The binder covers a surface of the Actinopteri peroxynitrite isomerase THAP4 (isoform X1) made of several loops and the largely nonpolar side chains of neighbouring strands. All structures and binding outcomes here are computed, and none rests on a measured affinity.

Target sequence: MSCPFNYSADLNPAVLPLDWLLGTWQSDEPGEGSFPSIAPFRYTETLHFSHVGQPVVNFMFNAFHAESKKPLHRECGFIRLQPGTNRVAFIIAQNSGLVEIEEGELTGQQLTLQSTALARTSFAKQPHVQQISRHIQLRADGRLEQTVCMALEGQPLTQHLHITYRRTE

The starting design, a helical minibinder of 72 residues: GLTEAEMQAFLAEFRHVIGNILGPGMSRAELDALEREQTDYHRQLRAEGVLSDDDLARAQANVAEVFRELRQ

Predicted starting complex, target first:
């Protein structure tokens, strides 16, 4: 039985600068969720980055509460690079019903991104997310690190999620 | 204590994270435990002087409302 995403092709030259992301990453220790109004919590997360030879990278991020093992936030979508530049874009759908485009810069093995467009289902519960920023980097020790900041209506951007991962594939 | 703007952000954030993200899908027992954890945390914030007595009362009312909705 084949997986629907099990298609093999050479990596497209347009996304070669992203080759260091490809594969599967598992949190090596529980990440930290921190919000002023909420008791701090820990979470685990698996990241998958793949391709089928098109000039895009597909991703799927699946998070779970560290203690209860219940599903938390999930994100999926595509990563694109603007030809001839270091400009990167993530096209993201979240399990909350939010869809967004985050854009920014790829510098070596580091991605710095901020939301440039946000949309949500007409029945999305308030309060609404107004802004997201994201930083992803491959550390010298081989771990991948992600930090996510978020702003709700009328709030400043603050860091809410931080986690590190080791490659498993 | 918090300013009114800070308090509105506090209440909204709680509803977003607990009410919309973490709480949905939990069993009754899991919701009971989550609610107690959050209530204890807010009382700790009062003890540390982050919340005033009025702030805590508003936070407690918000917790009750969010968890009532989650249990329905």
């Amino acid at each position: 039985m084949s997986c629907p995403f099990n298609y093999s092709a050479d990596l497209n030259p347009a996304v070669l600068p992203l080759d260091w992301l490809l594969g599967t990453w598992q949190s090596d220790e529980p990440g930290e969720g921190s919000f002023p109004s909420i008791a701090p919590f820990r979470y685990t997360e698996t990241l998958h980055f793949s391709h089928v030879g098109q000039p895009v990278v597909n991703f799927m991020f699946n998070a779970f509460h560290a203690e209860s093992k219940k599903p938390l936030h999930r994100e999926c979508g595509f990563i694109r690079l603007q030809p001839g530049t270091n400009r990167v874009a993530f096209i993201i759908a979240q399990n909350s019903g939010l869809v967004e485009i985050e854009e920014g810069e790829l510098t070596g093995q580091q991605l710095t991104l901020q939301s440039t467009a946000l949309a949500r289902t007409s029945f999305a519960k308030q309060p609404h997310v107004q802004q997201i920023s994201r930083h992803i980097q491959l550390r010298a020790d081989g771990r991948l690190e992600q930090t996510v900041c978020m702003a709700l209506e009328g709030q400043p951007l603050t860091q809410h999620l931080h986690i590190t991962y080791r490659r498993t594939e | 204590g918090l300013t009114e703007a800070e308090m509105q952000a506090f209440l909204a954030e709680f509803r977003h994270v607990i009410g919309n993200i973490l709480g949905p899908g939990m069993s009754r027992a899991e919701l009971d435990a989550l609610e107690r954890e959050q209530t204890d945390y807010h009382r700790q914030l009062r003890a540390e002087g982050v919340l005033s007595d009025d702030d805590l009362a508003r936070a407690q009312a918000n917790v009750a409302e969010v968890f009532r909705e989650l249990r329905q």

Each variant is made from, and compared with, the best design so far, called the baseline. Substitutions are always in the binder.

## Variant 1

With Ala9→Tyr, Phe14→Gln and Gln38→Trp, predicted affinity falls steeply. In helix 1, Tyr9 trades target Gln155 for Thr158 and His160, while Gln14 loses the phenylalanine's hold on target Ser37 and Ile38. In helix 2, Trp38 replaces a hydrogen bond to the target's Ala39 backbone with packing. The whole binder shifts, so blame is hard to assign.

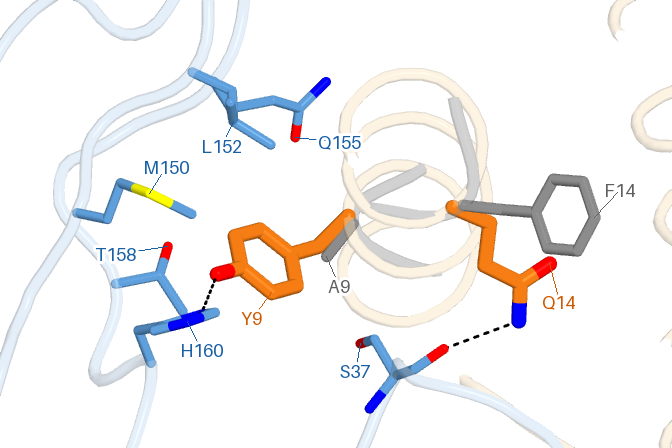
Ala9→Tyr and Phe14→Gln near target Ser37, Gln155 and His160, with the old binder laid onto the new pose; old side chains are gray, new ones orange and target residues blue. Throughout, dashed lines are the polar contacts of just the one model drawn; the description keeps to bonds found in a majority of the models.

## Variant 2

Phe14→Arg and Asn20→Met send computed binding sharply down. Arg14 keeps the backbone hydrogen bond to target Ser37 but no longer packs against it, and Met20 only grazes target Lys125, where asparagine sits snugly. Both flexible replacements may fit less closely.

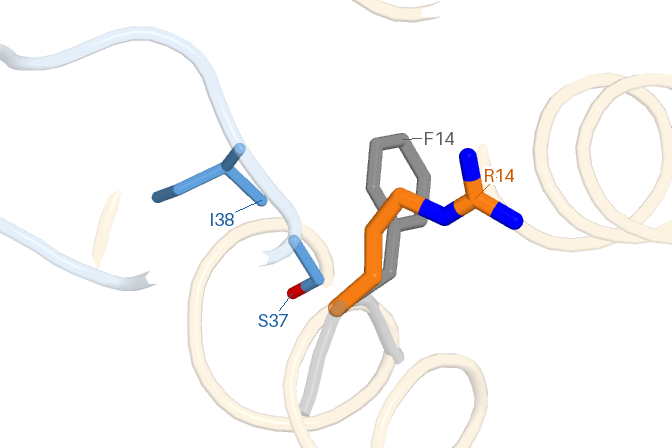
Phe14→Arg beside target Ser37 and Ile38.

## Variant 3

After Phe10→Tyr and His16→Gln, the modelled interface deteriorates. Tyr10 preserves the contacts with target Ser37. The His16 ring, however, lies against target Pro127, Met150 and Leu152, and glutamine leaves all three, suggesting that this nonpolar patch prefers a ring.

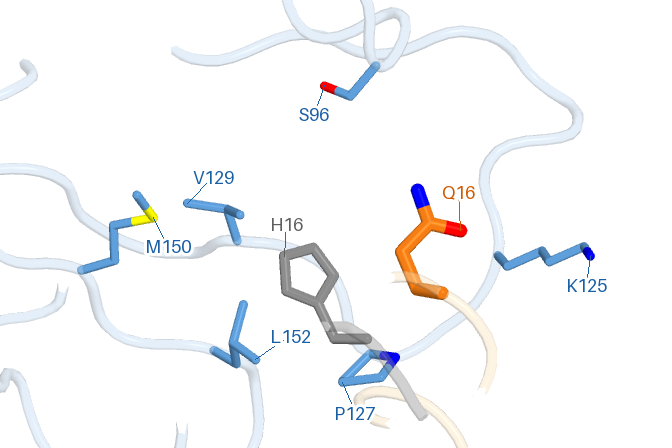
His16→Gln with target Lys125, Pro127, Met150 and Leu152.

## Variant 4

Ile18→Glu with Tyr41→Arg is much less likely to bind, by the model. Glu18 gives up most of the packing against target Ile38. In helix 2, Arg41 retains the tyrosine's hydrogen bond to the target's Pro36 backbone but loses Ser37 and Pro40. Charged groups probably make poor cover for this largely nonpolar loop.

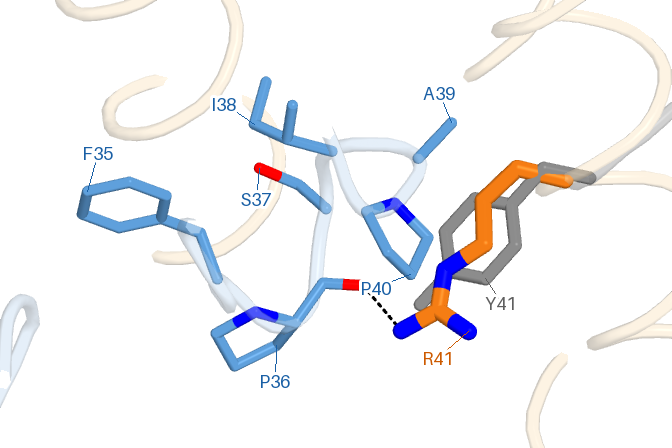
Tyr41→Arg along target residues Phe35 to Pro40.

## Variant 5

Phe14→His and Ile21→Ser leave predicted affinity about level, and neither is kept. Histidine reproduces the phenylalanine's contacts with target Ser37 and Ile38, as glutamine and arginine do not, so a flat ring may be what counts. Binder position 21 loses only a glancing contact with target Ser96.

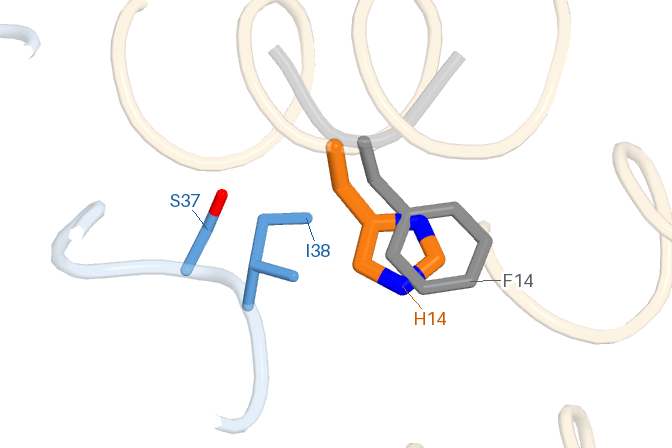
Phe14→His next to target Ser37 and Ile38.

## Variant 6

Pairing Phe10→Tyr with Glu13→His brings a large fall in computed binding. Tyr10 again holds target Ser37 and now also meets Pro36. His13 packs against target Phe35, Leu152 and Gln155 but lacks the glutamate's hydrogen bonds to the Ser37 backbone and side chain, which is the likelier cost.

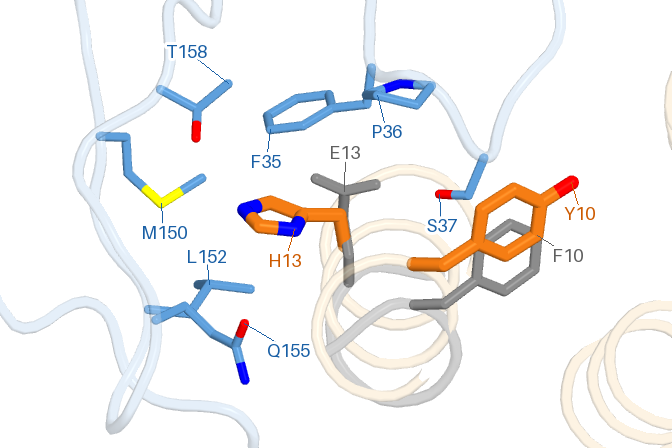
Glu13→His and Phe10→Tyr near target Phe35, Pro36, Ser37 and Gln155.

## Variant 7

Predicted affinity falls with Glu13→Asn and His16→Ile. The shorter Asn13 still hydrogen-bonds to target Ser37 but misses its backbone and the Phe35 ring. Ile16 merely brushes target Pro127, so hydrophobicity alone seems not to replace the histidine ring.

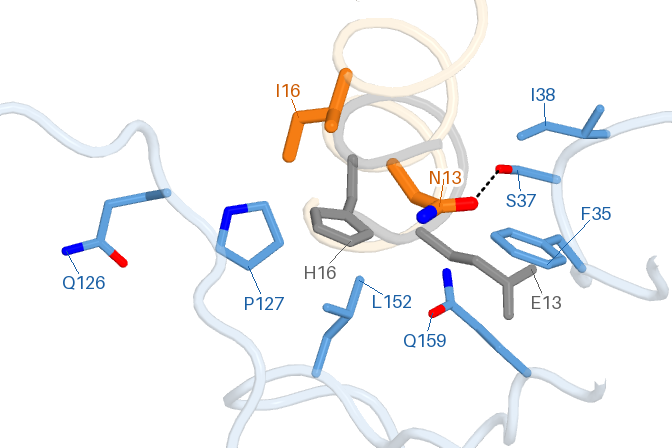
Glu13→Asn and His16→Ile with target Phe35, Ser37, Pro127 and Leu152.

## Variant 8

Val17→Ile, Ile18→Arg and Tyr41→Trp together lower computed binding. Ile17 adds target Met150 to its contacts, while Trp41 gains a hydrogen bond to the target's Ile38 backbone and loses Ser37. Arg18, like glutamate before it, scarcely reaches target Ile38. The lost packing may outweigh the gains.

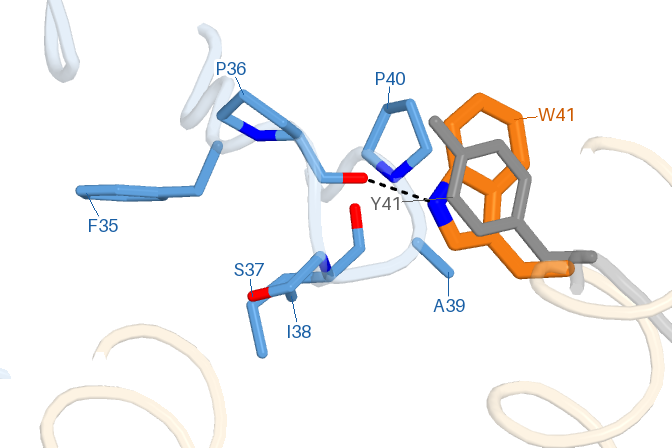
Tyr41→Trp beside target Pro36, Ile38, Ala39 and Pro40.

## Variant 9

Phe10→Asp plus Gln38→Met makes binding far less likely, by the model. The original residues engage target Ser37 and Ala39, respectively. The variant cannot be placed reliably on the target, so there are no new contacts to explain the result.

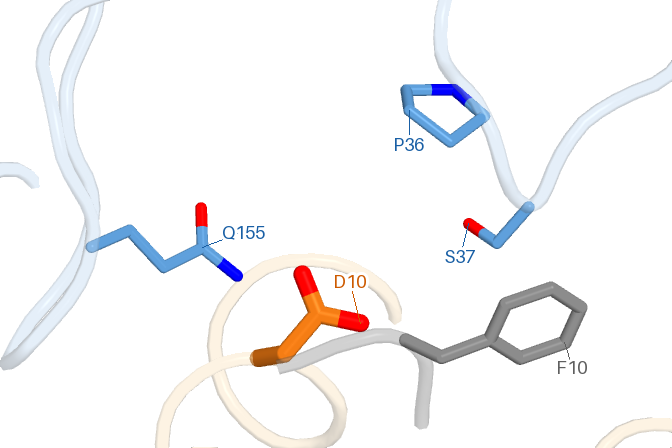
Phe10→Asp near target Pro36, Ser37 and Gln155, with the variant laid onto the earlier pose.

## Variant 10

With His16→Tyr and Ile21→Met, predicted affinity rises. Tyr16 keeps a ring against target Pro127 and Leu152 and exchanges Met150 for Val129. Met21 reaches target Phe35, whereas isoleucine only skims Ser96. Either may improve the nonpolar fit, and this variant replaces the starting design as the baseline.

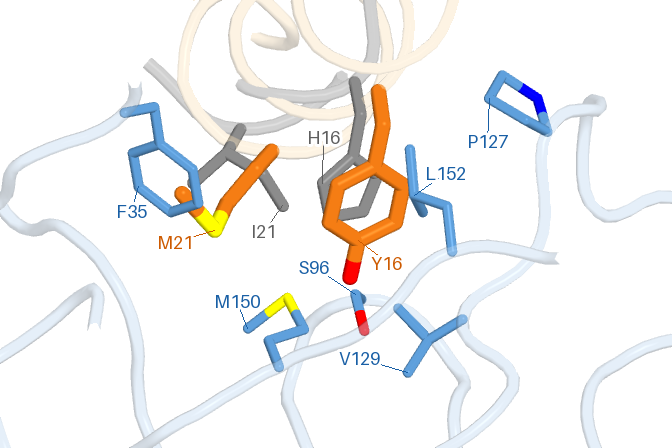
His16→Tyr and Ile21→Met among target Phe35, Pro127, Val129 and Leu152.

## Variant 11

Computed binding goes down with Tyr16→Trp and Asn20→Asp, so the baseline stands. Trp16 keeps the tyrosine's partners and adds target Phe35, and neither residue at binder position 20 makes a lasting contact. Binder Ala9 loses its backbone hydrogen bond to target Gln155, but the contacts offer no clear explanation.

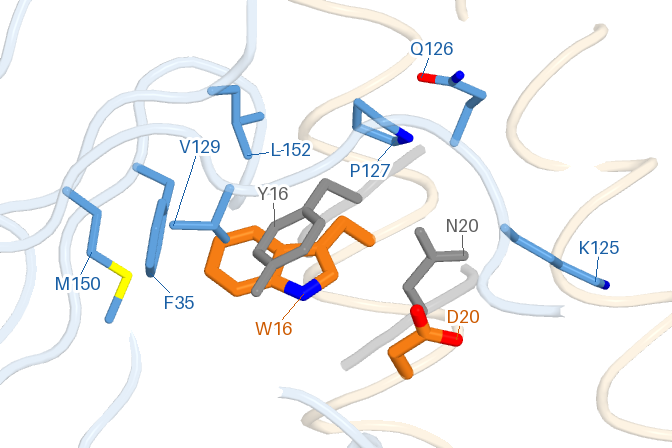
Tyr16→Trp and Asn20→Asp near target Phe35, Lys125, Pro127 and Val129.

## Variant 12

Pro24→Met and Met26→Gln, in the loop after helix 1, improve the modelled interface. Neither original residue engages the target steadily. Now Met24 rests against target Asn95, Gln26 lightly touches target Lys70, and binder Asn20 meets target Ser96. Removing proline may let the loop settle differently. Both substitutions join the baseline.

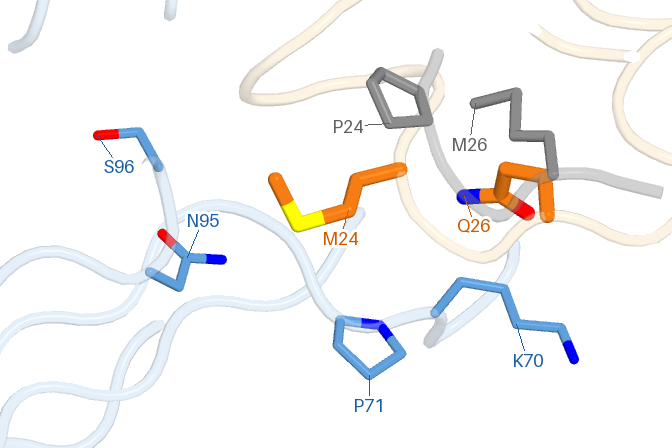
Pro24→Met and Met26→Gln with target Lys70, Asn95 and Ser96.

## Variant 13

The combination of Tyr16→Trp, Gly19→Tyr and Val63→Thr is more likely to bind, by the model, and becomes the baseline. Trp16 covers target Pro127, Val129, Met150 and Leu152, as tyrosine does in the preceding baseline. Tyr19 adds packing against target Lys125, which glycine lacks, while position 63 in helix 3 still has no stable contact. A ring against the lysine's aliphatic chain is a plausible gain, though no substitution is isolated.

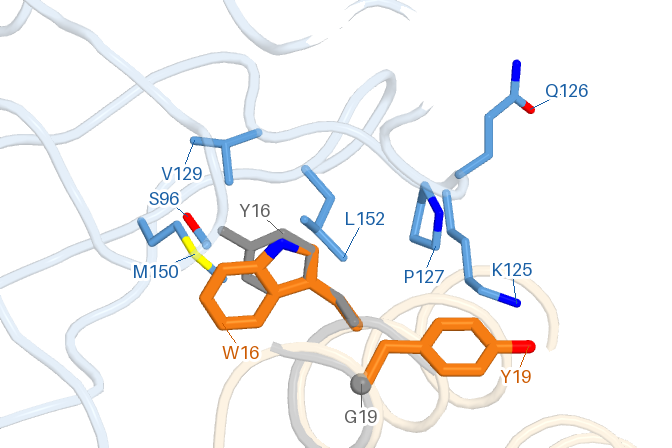
Tyr16→Trp and Gly19→Tyr beside target Lys125, Pro127, Met150 and Leu152.

## Variant 14

Ile18→Met and Tyr19→Ala leave computed binding essentially unchanged and are not carried forward. Met18 preserves the nonpolar contact with target Ile38. Ala19 loses target Lys125, so that contact is either dispensable or offset, perhaps by binder Ala9 hydrogen-bonding to target Gln155 and binder Arg15 meeting target Pro127.

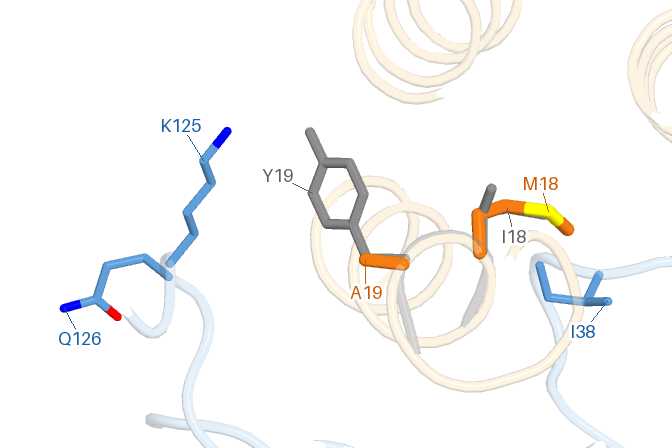
Ile18→Met and Tyr19→Ala with target Ile38, Lys125 and Gln126.

## Variant 15

Leu22→Tyr with Glu37→Ile lowers predicted affinity. Tyr22 keeps the leucine's contact with target Phe41 and adds His65 and Leu72, while Ile37 in helix 2 largely loses the glutamate's contact with target Ala39. That loss, or an awkward fit of the larger ring, could be responsible.

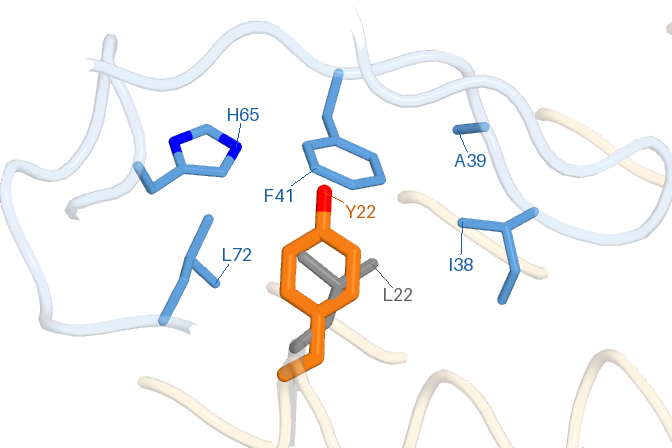
Leu22→Tyr near target Phe41, His65 and Leu72.

## The resulting design

Variant 13 is the best overall, with predicted binding far above that of the start. It carries His16→Trp, Gly19→Tyr, Ile21→Met, Pro24→Met, Met26→Gln and Val63→Thr.

Its sequence: GLTEAEMQAFLAEFRWVIYNMLGMGQSRAELDALEREQTDYHRQLRAEGVLSDDDLARAQANTAEVFRELRQ

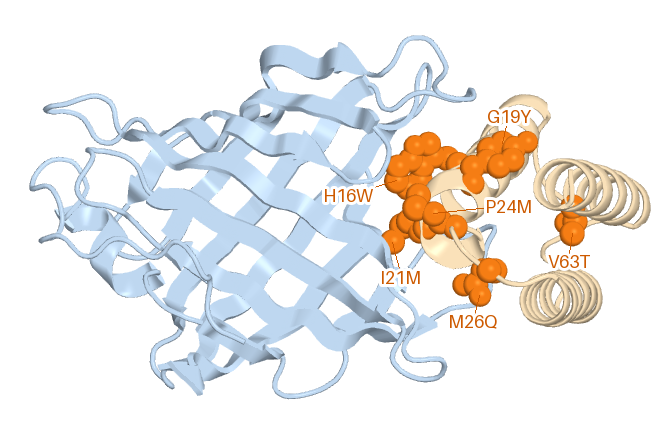
The final complex, with the target pale blue, the binder pale orange and side chains that differ from the start as orange spheres.

The predictions favor a binder that grips the target's Phe35 to Pro40 loop with two helices. On the binder, Glu13 supplies hydrogen bonds, rings at 10, 14 and 41 and nonpolar side chains at 17 and 18 supply packing, and Gln38 and His42 bond to the loop's backbone. They also favor a large aromatic at binder position 16, over target Pro127 and Leu152, together with Met21 reaching target Phe35.

The substitutions to avoid, each judged only alongside others, put charge at binder positions 10, 14, 18 or 41, remove the ring at 16, or sacrifice the hydrogen bonds of Glu13.